Our target is a bacterial protein annotated as a transcriptional regulator of anaerobic benzoate catabolism, possibly just one domain of it. The site we are looking at spans several helices and their connecting loops, with exposed hydrophobic side chains set among charged ones.

Here is the target sequence: MDIKKAVGHRIRDLRTKREWSQEELALRAEISLSHMGRLERGERGATIHSLEKVINALDITFVDLFRFLDENNTEVDTKTLNDIIDKLRKKSLKDQQIILNLIDILSP

The binder is a nanobody, and it starts out like this: EVQLVESGGGLVQAGGSLGLSCSASGLISSDNLMGWYRQAPGKQREFVARITSTGLALYADTVKGRFTISRDNAKNTVYLQMNSLKPEDTAVYYCSSDDEDDDSYWGQGTLVTVSS

Predicted starting complex, target first:
Amino acid sequence: MDIKKAVGHRIRDLRTKREWSQEELALRAEISLSHMGRLERGERGATIHSLEKVINALDITFVDLFRFLDENNTEVDTKTLNDIIDKLRKKSLKDQQIILNLIDILSP
Amino acid sequence: EVQLVESGGGLVQAGGSLGLSCSASGLISSDNLMGWYRQAPGKQREFVARITSTGLALYADTVKGRFTISRDNAKNTVYLQMNSLKPEDTAVYYCSSDDEDDDSYWGQGTLVTVSS
Repeated sequence: MDIKKAVGHRIRDLRTKREWSQEELALRAEISLSHMGRLERGERGATIHSLEKVINALDITFVDLFRFLDENNTEVDTKTLNDIIDKLRKKSLKDQQIILNLIDILSP
Repeated sequence: EVQLVESGGGLVQAGGSLGLSCSASGLISSDNLMGWYRQAPGKQREFVARITSTGLALYADTVKGRFTISRDNAKNTVYLQMNSLKPEDTAVYYCSSDDEDDDSYWGQGTLVTVSS
């Protein structure tokens, strides 16, 4: 997998979902239009600083940006997993540890 | 090497107007972003306005409707027209330009004082 192209495609998807032009994202992220274009096409590796500017403009986290890496687990249904994660994020650390112990005793 | 020089700062009465300009010298990409930031005494530098090479502009909420950013690509110059000035607009105003490699260039700043 070409990680530069994969990241660029992810950024383009997130941008087009918001109905923003490349120039609009570039303006919001404080990155030149030429740099934004190369970033989205995967023609040059992004610095972490450039990616931080982009995710801040998109109002997402680095985790959200790279979520596509988990989705490359082919046809695995992730809906149930995501529901579990969402519910656990609202639980205390103690409750999360209880669930973790339960998971450890279940068969793969 | 890129150098940015601001001009146009000074003392103005509340409700008045003031125009700032910033000339960039050196080799600058034609699609660079140019913008204005400001820093009041004891405060952090804050965003004021940014403009693309095609004229698409973004403004901070605190200046929207009162300030207008523009640029002259042939002269590598960015302007900030400030109308309906308030004492809260008192600050050192900095010009900025960004290039393709995330390098930011800053001017030395020009002081704007708005008296009540």

Residues are numbered sequentially along each chain, without an antibody numbering scheme. None of these binders has been made or assayed, so every structure and every effect on binding is a prediction.

In the starting model, the binder's CDR2 lies against the helix carrying target E23 and L27. Target E30, in the following loop, meets binder L33, Y37 and R50. The acidic CDR3 reaches toward target H35, R38 and K53. Each candidate makes one swap in the current lead, the best design so far, and is judged against it.

We begin with I51F, in CDR2, which is predicted to destabilize the complex. The isoleucine only grazes target L27, and with phenylalanine there is no reliable pose to inspect. With so little contact at stake, I suspect that this position matters for supporting the loop.

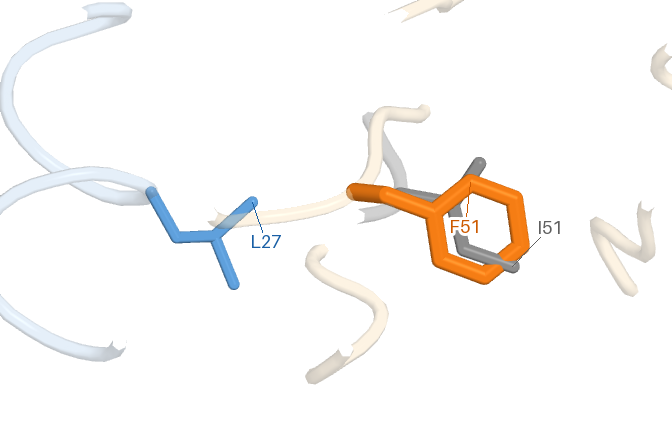
I51F laid onto the earlier design's pose near target L27, with the old side chain gray, the new one orange and target residues blue. In every panel, a dashed line is a polar contact in that particular model; the text follows the consensus of the predictions, so the two can differ.

With L56Y, also in CDR2, computed binding goes down. The leucine rests against target E23, E24 and L27, whereas the tyrosine variant cannot be placed with confidence. A broad, rigid ring may fit poorly along this stretch of helix.

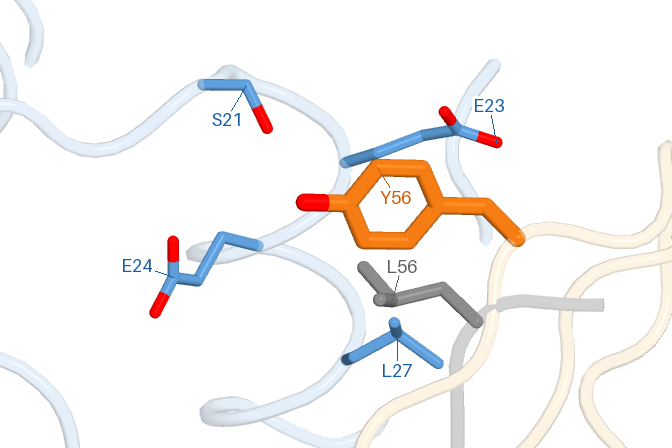
L56Y with target S21, E23, E24 and L27.

Next door, A57W leaves computed binding about level. Tryptophan, like alanine, hardly reaches target L27, so the extra bulk adds little surface contact. Binder R50 picks up a hydrogen bond to the backbone of target R28, but with no clear benefit, and we keep the alanine.

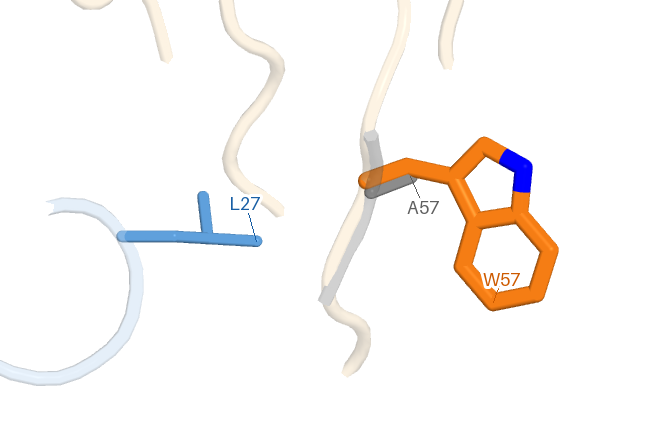
A57W beside target L27.

L58W is predicted to destabilize the complex. This CDR2 leucine makes a hydrophobic contact with target L27, and the tryptophan version has no trustworthy pose. The largest side chain available may simply be too much for the space.

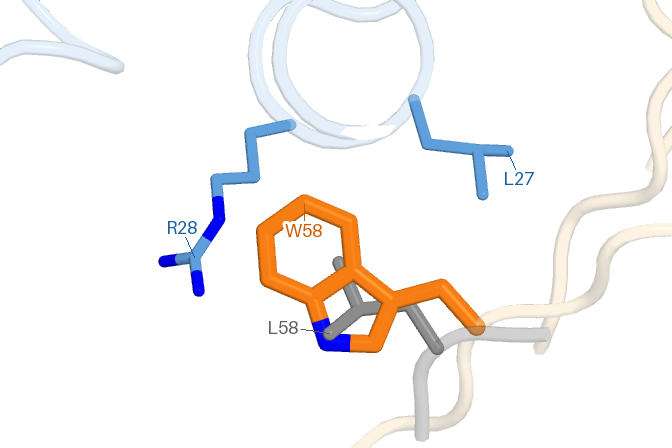
L58W with target L27 and R28.

What about a smaller ring, L58F? Computed binding goes down again, and the pose is uncertain. Phenylalanine is thoroughly hydrophobic, so greasiness alone seems insufficient to replace leucine against target L27. Shape probably counts too.

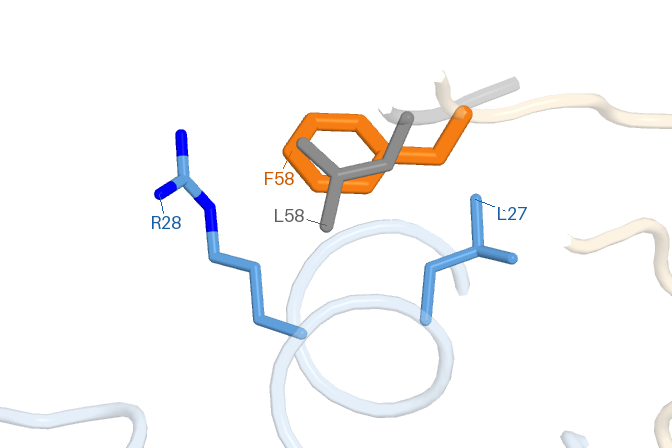
L58F next to target L27 and R28.

L58E puts an acid at the same position and is predicted to destabilize the complex. Target R28 is nearby, but no dependable pose emerges to support a salt bridge. Covering target L27 with a carboxylate would plausibly mean shedding water for little return.

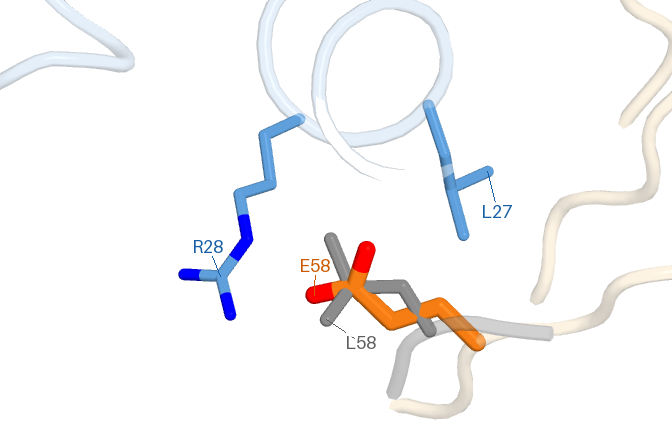
L58E near target L27 and R28.

Back at binder position 56, L56D sends computed binding down and leaves the placement unresolved. Aspartate has less hydrocarbon than leucine to lay against target L27. It would also bring a negative charge toward target E23 and E24, so repulsion is a reasonable suspect.

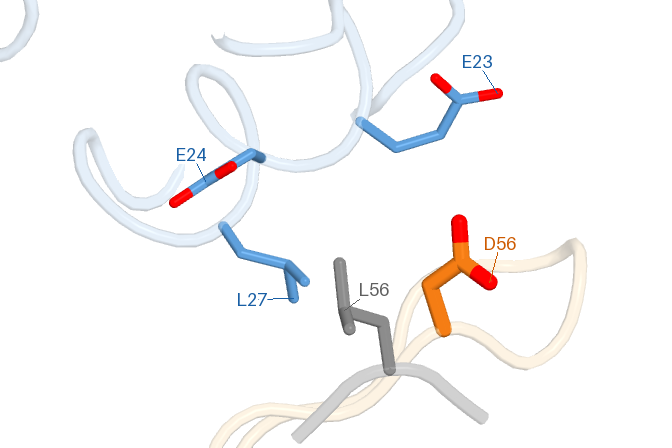
L56D with target E23, E24 and L27.

The candidate carrying L58K is predicted to destabilize the complex, again without a credible pose. Two aromatics and both signs of charge have now fallen short here. I infer that target L27 favors the compact, branched, nonpolar partner it already has.

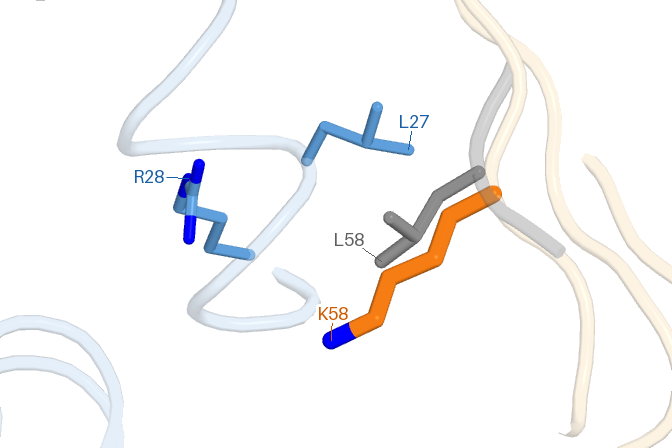
L58K alongside target L27 and R28.

Now we turn to R50I, at the start of CDR2, and computed binding goes down. The arginine hydrogen-bonds to the backbone of target L27, packs against L27 and E30, and forms a salt bridge with E30. Isoleucine can supply neither polar interaction, which may be why its pose is unsettled.

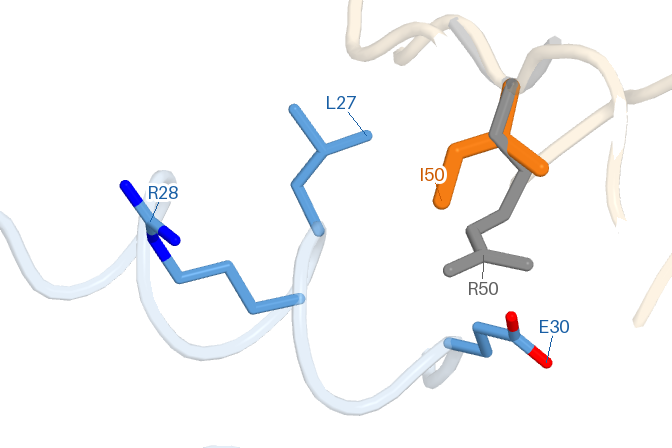
R50I with target L27, R28 and E30.

R50S, too, is predicted to destabilize the complex and gives no firm placement. Serine can donate a hydrogen bond, but it is short and uncharged. Polarity alone appears to be a poor substitute for arginine's reach toward the target backbone and E30.

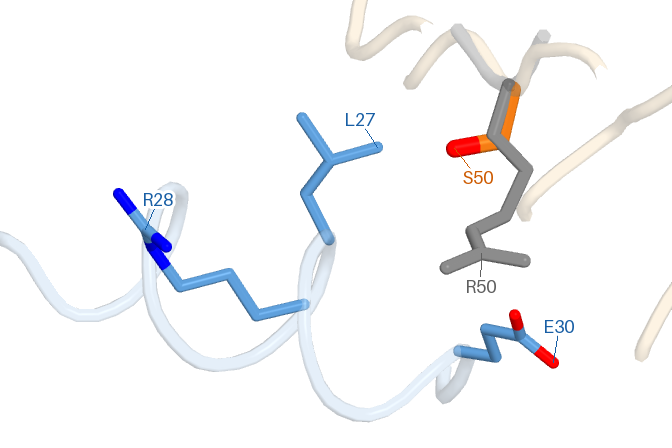
R50S near target L27, R28 and E30.

For T52L, in CDR2, computed binding goes up. Threonine hydrogen-bonds to target E23 and packs against E23 and L27; leucine keeps the packing and gives up the bond. Elsewhere, binder D31 and E100 lose their hydrogen bonds to target S34, and binder L33 loses contact with target L27. The gain despite those losses suggests that a better nonpolar fit can outweigh exposed hydrogen bonds, for which water competes. We carry L52 forward in the current lead.

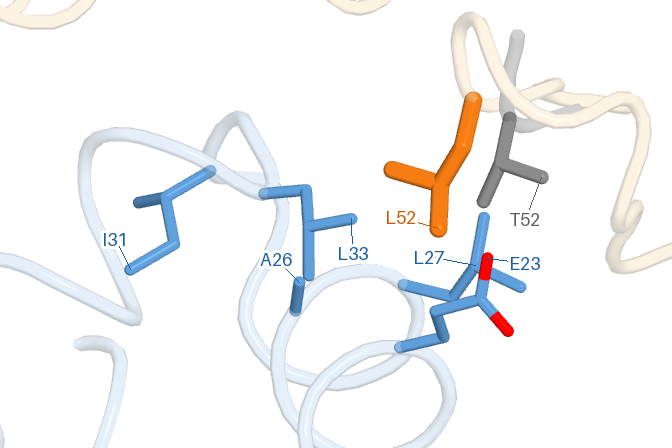
T52L with target E23, A26, L27, I31 and L33.

Moving to its isomer, L52I, is predicted to destabilize the complex. Isoleucine touches the same target residues, E23 and L27, and binder E100 even regains its hydrogen bond to target S34, so the contacts don't explain the drop. Isoleucine and threonine both branch right next to the backbone, and leucine's more distant branch may sit better here.

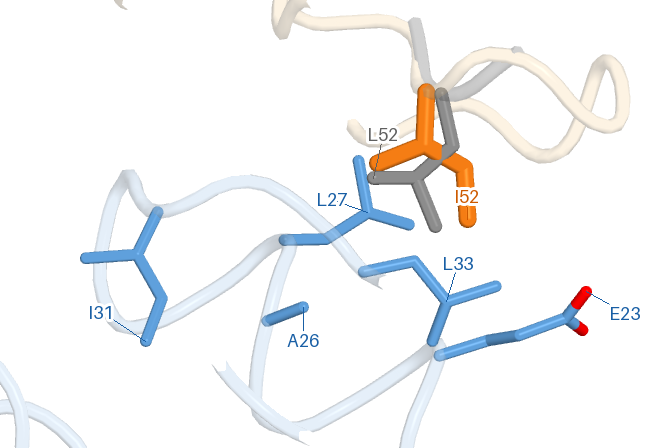
L52I among target E23, A26, L27, I31 and L33.

Over in CDR1, L33S brings computed binding down. Leucine packs against target E30 and I31, while serine merely brushes I31 and S32. Binder Y37, R50 and D102 gain some packing, but R50 loses its bond to the target L27 backbone and its salt bridge with E30, and binder E100 loses its salt bridge with target R38. The leucine's bulk probably helps hold the surrounding interface in register.

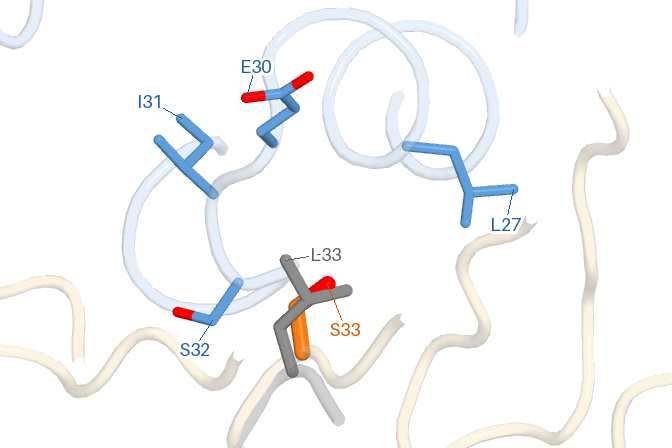
L33S with target L27, E30, I31 and S32.

R50E is predicted to destabilize the complex severely, and no convincing pose is found. In the current lead, the arginine still donates a hydrogen bond to the target L27 backbone and pairs with E30. Glutamate would remove that donor and set one negative charge against another.

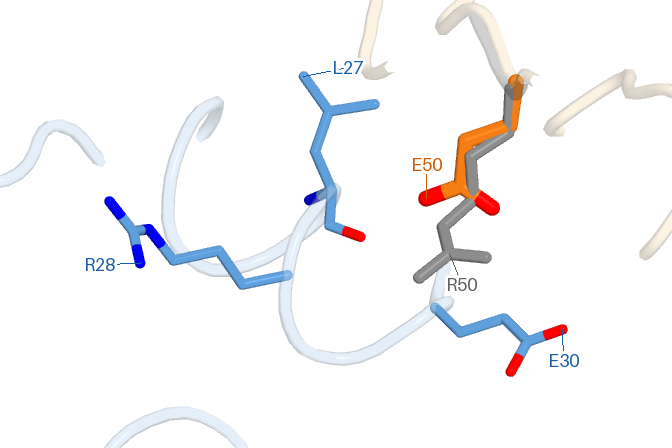
R50E laid onto the earlier design's pose, with target L27, R28 and E30.

With R50Y, computed binding also goes down sharply, and the placement is in doubt. Tyrosine is neutral, so repulsion cannot be the whole story at this position. What all four replacements lack is arginine's long, flexible chain ending in a positive group with several hydrogen-bond donors, and that combination is probably what matters.

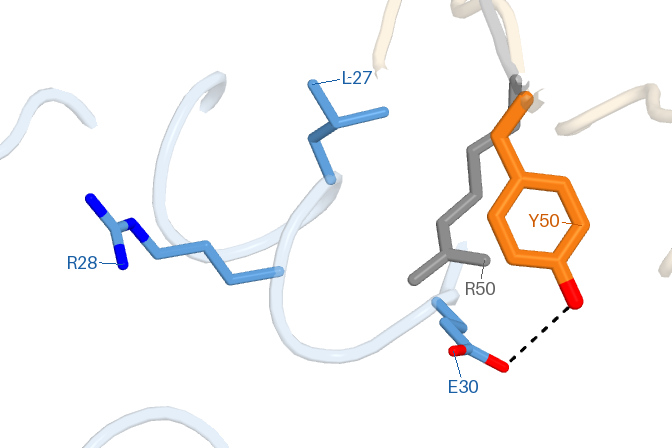
R50Y beside target L27, R28 and E30.

I51T is predicted to destabilize the complex. Both side chains make only glancing contact with target L27, so the interface offers no explanation. Since a larger residue and a smaller, more polar one both fare worse, isoleucine may be serving the nanobody's own packing beneath CDR2.

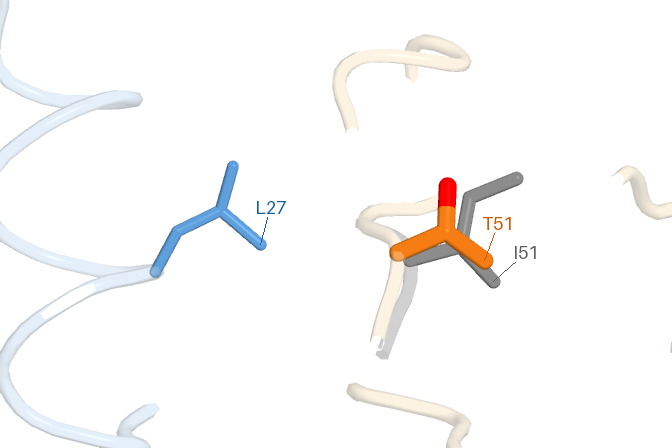
I51T near target L27.

L56K is predicted to stabilize the complex. Lysine packs against target E23 and L27, just as leucine does in the current lead. No new salt bridge appears, but its flexible hydrocarbon stem may preserve the packing while its charge complements the acidic E23 and E24. That would fit the poorer showing of aspartate and tyrosine, although those were tried before L52 came in. K56 joins L52 in the current lead.

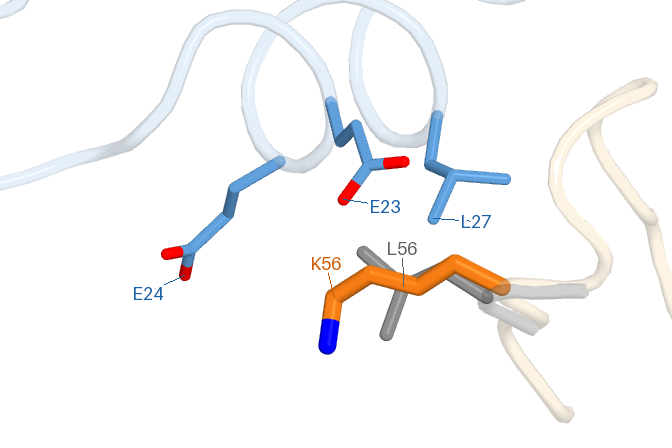
L56K with target E23, E24 and L27.

In CDR3, D101S leaves the predicted stability of the complex essentially unchanged. The aspartate forms a salt bridge with target R44 in the current lead, and serine makes no consistent contact. That ion pair apparently contributes little, as is common for charges exposed to water. We stay with D101.

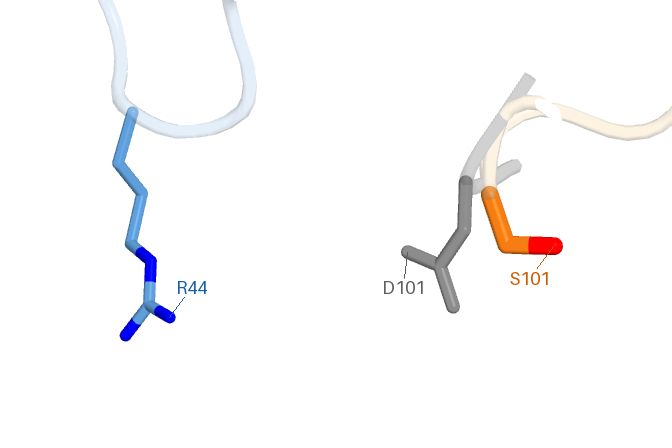
D101S with target R44.

When we reverse a CDR3 charge with D98R, computed binding goes up. The aspartate scarcely contacts target E30 and K53, whereas arginine packs against E30 and forms a salt bridge with it, though it also comes close to the like-charged K53. Binder R50 gives up its own salt bridge with E30. Meanwhile, the backbones of binder D99 and E100 gain hydrogen bonds to target S32 and H35, respectively, and binder D101 pairs with target R38. The benefit may come both from matching E30's charge and from a better-seated CDR3, and R98 is kept.

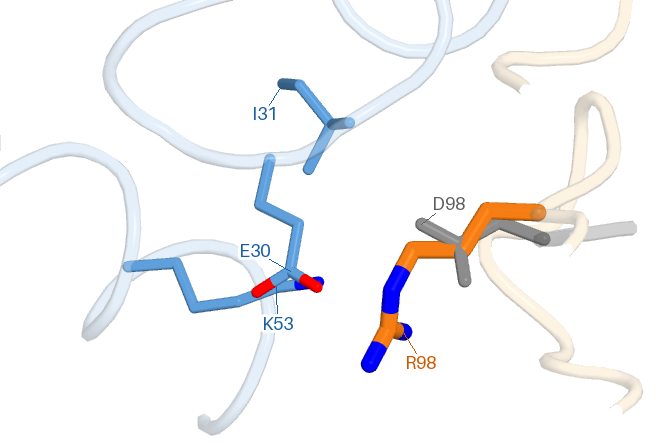
D98R with target E30, I31 and K53.

That gives us the best design overall, which combines T52L, L56K and D98R. Its computed binding is far above that of the starting nanobody, and its interface is modelled with confidence.

Here is its sequence: EVQLVESGGGLVQAGGSLGLSCSASGLISSDNLMGWYRQAPGKQREFVARILSTGKALYADTVKGRFTISRDNAKNTVYLQMNSLKPEDTAVYYCSSRDEDDDSYWGQGTLVTVSS

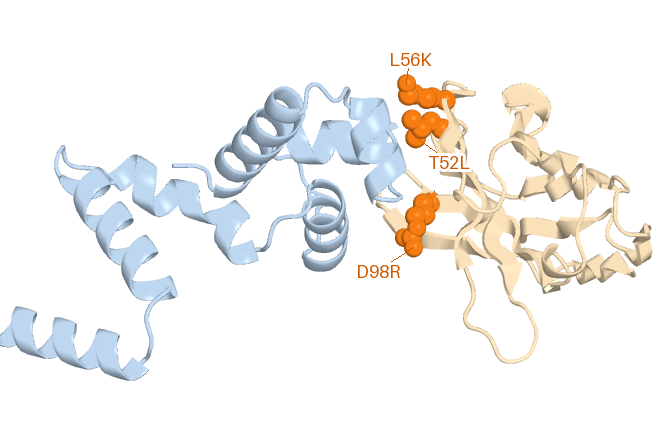
The whole final complex, with the target pale blue, the binder pale orange and the side chains that differ from the start as orange spheres.

So what does this target want from a binder? Around target L27, the predictions favor well-fitted aliphatic packing: leucine at binder positions 52 and 58, and lysine at 56, which offers a hydrocarbon stem and a positive charge near E23. Around target E30 and I31, they favor leucine at binder position 33 and arginines at 50 and 98. In the final model, R98 supplies the salt bridge to E30, while R50 hydrogen-bonds to the backbone of target L27 and R28.

Other contacts complete the modelled interface. Binder Y37 and T54 hydrogen-bond to target E30 and E23, and binder D101 and D102 pair with target R38 and K53. Of these binder positions, only 101 was varied, before R98 arrived, and its charge then made little predicted difference.

The predictions argue against aromatic rings at binder positions 50, 51, 56 and 58, acids at 50, 56 and 58, lysine at 58, and shrinking L33 to serine. They also favor leaving R50 and I51 alone, and choosing leucine over threonine or isoleucine at 52. On this surface, computed binding appears to follow side-chain shape and well-placed charge more closely than the sheer number of hydrogen bonds.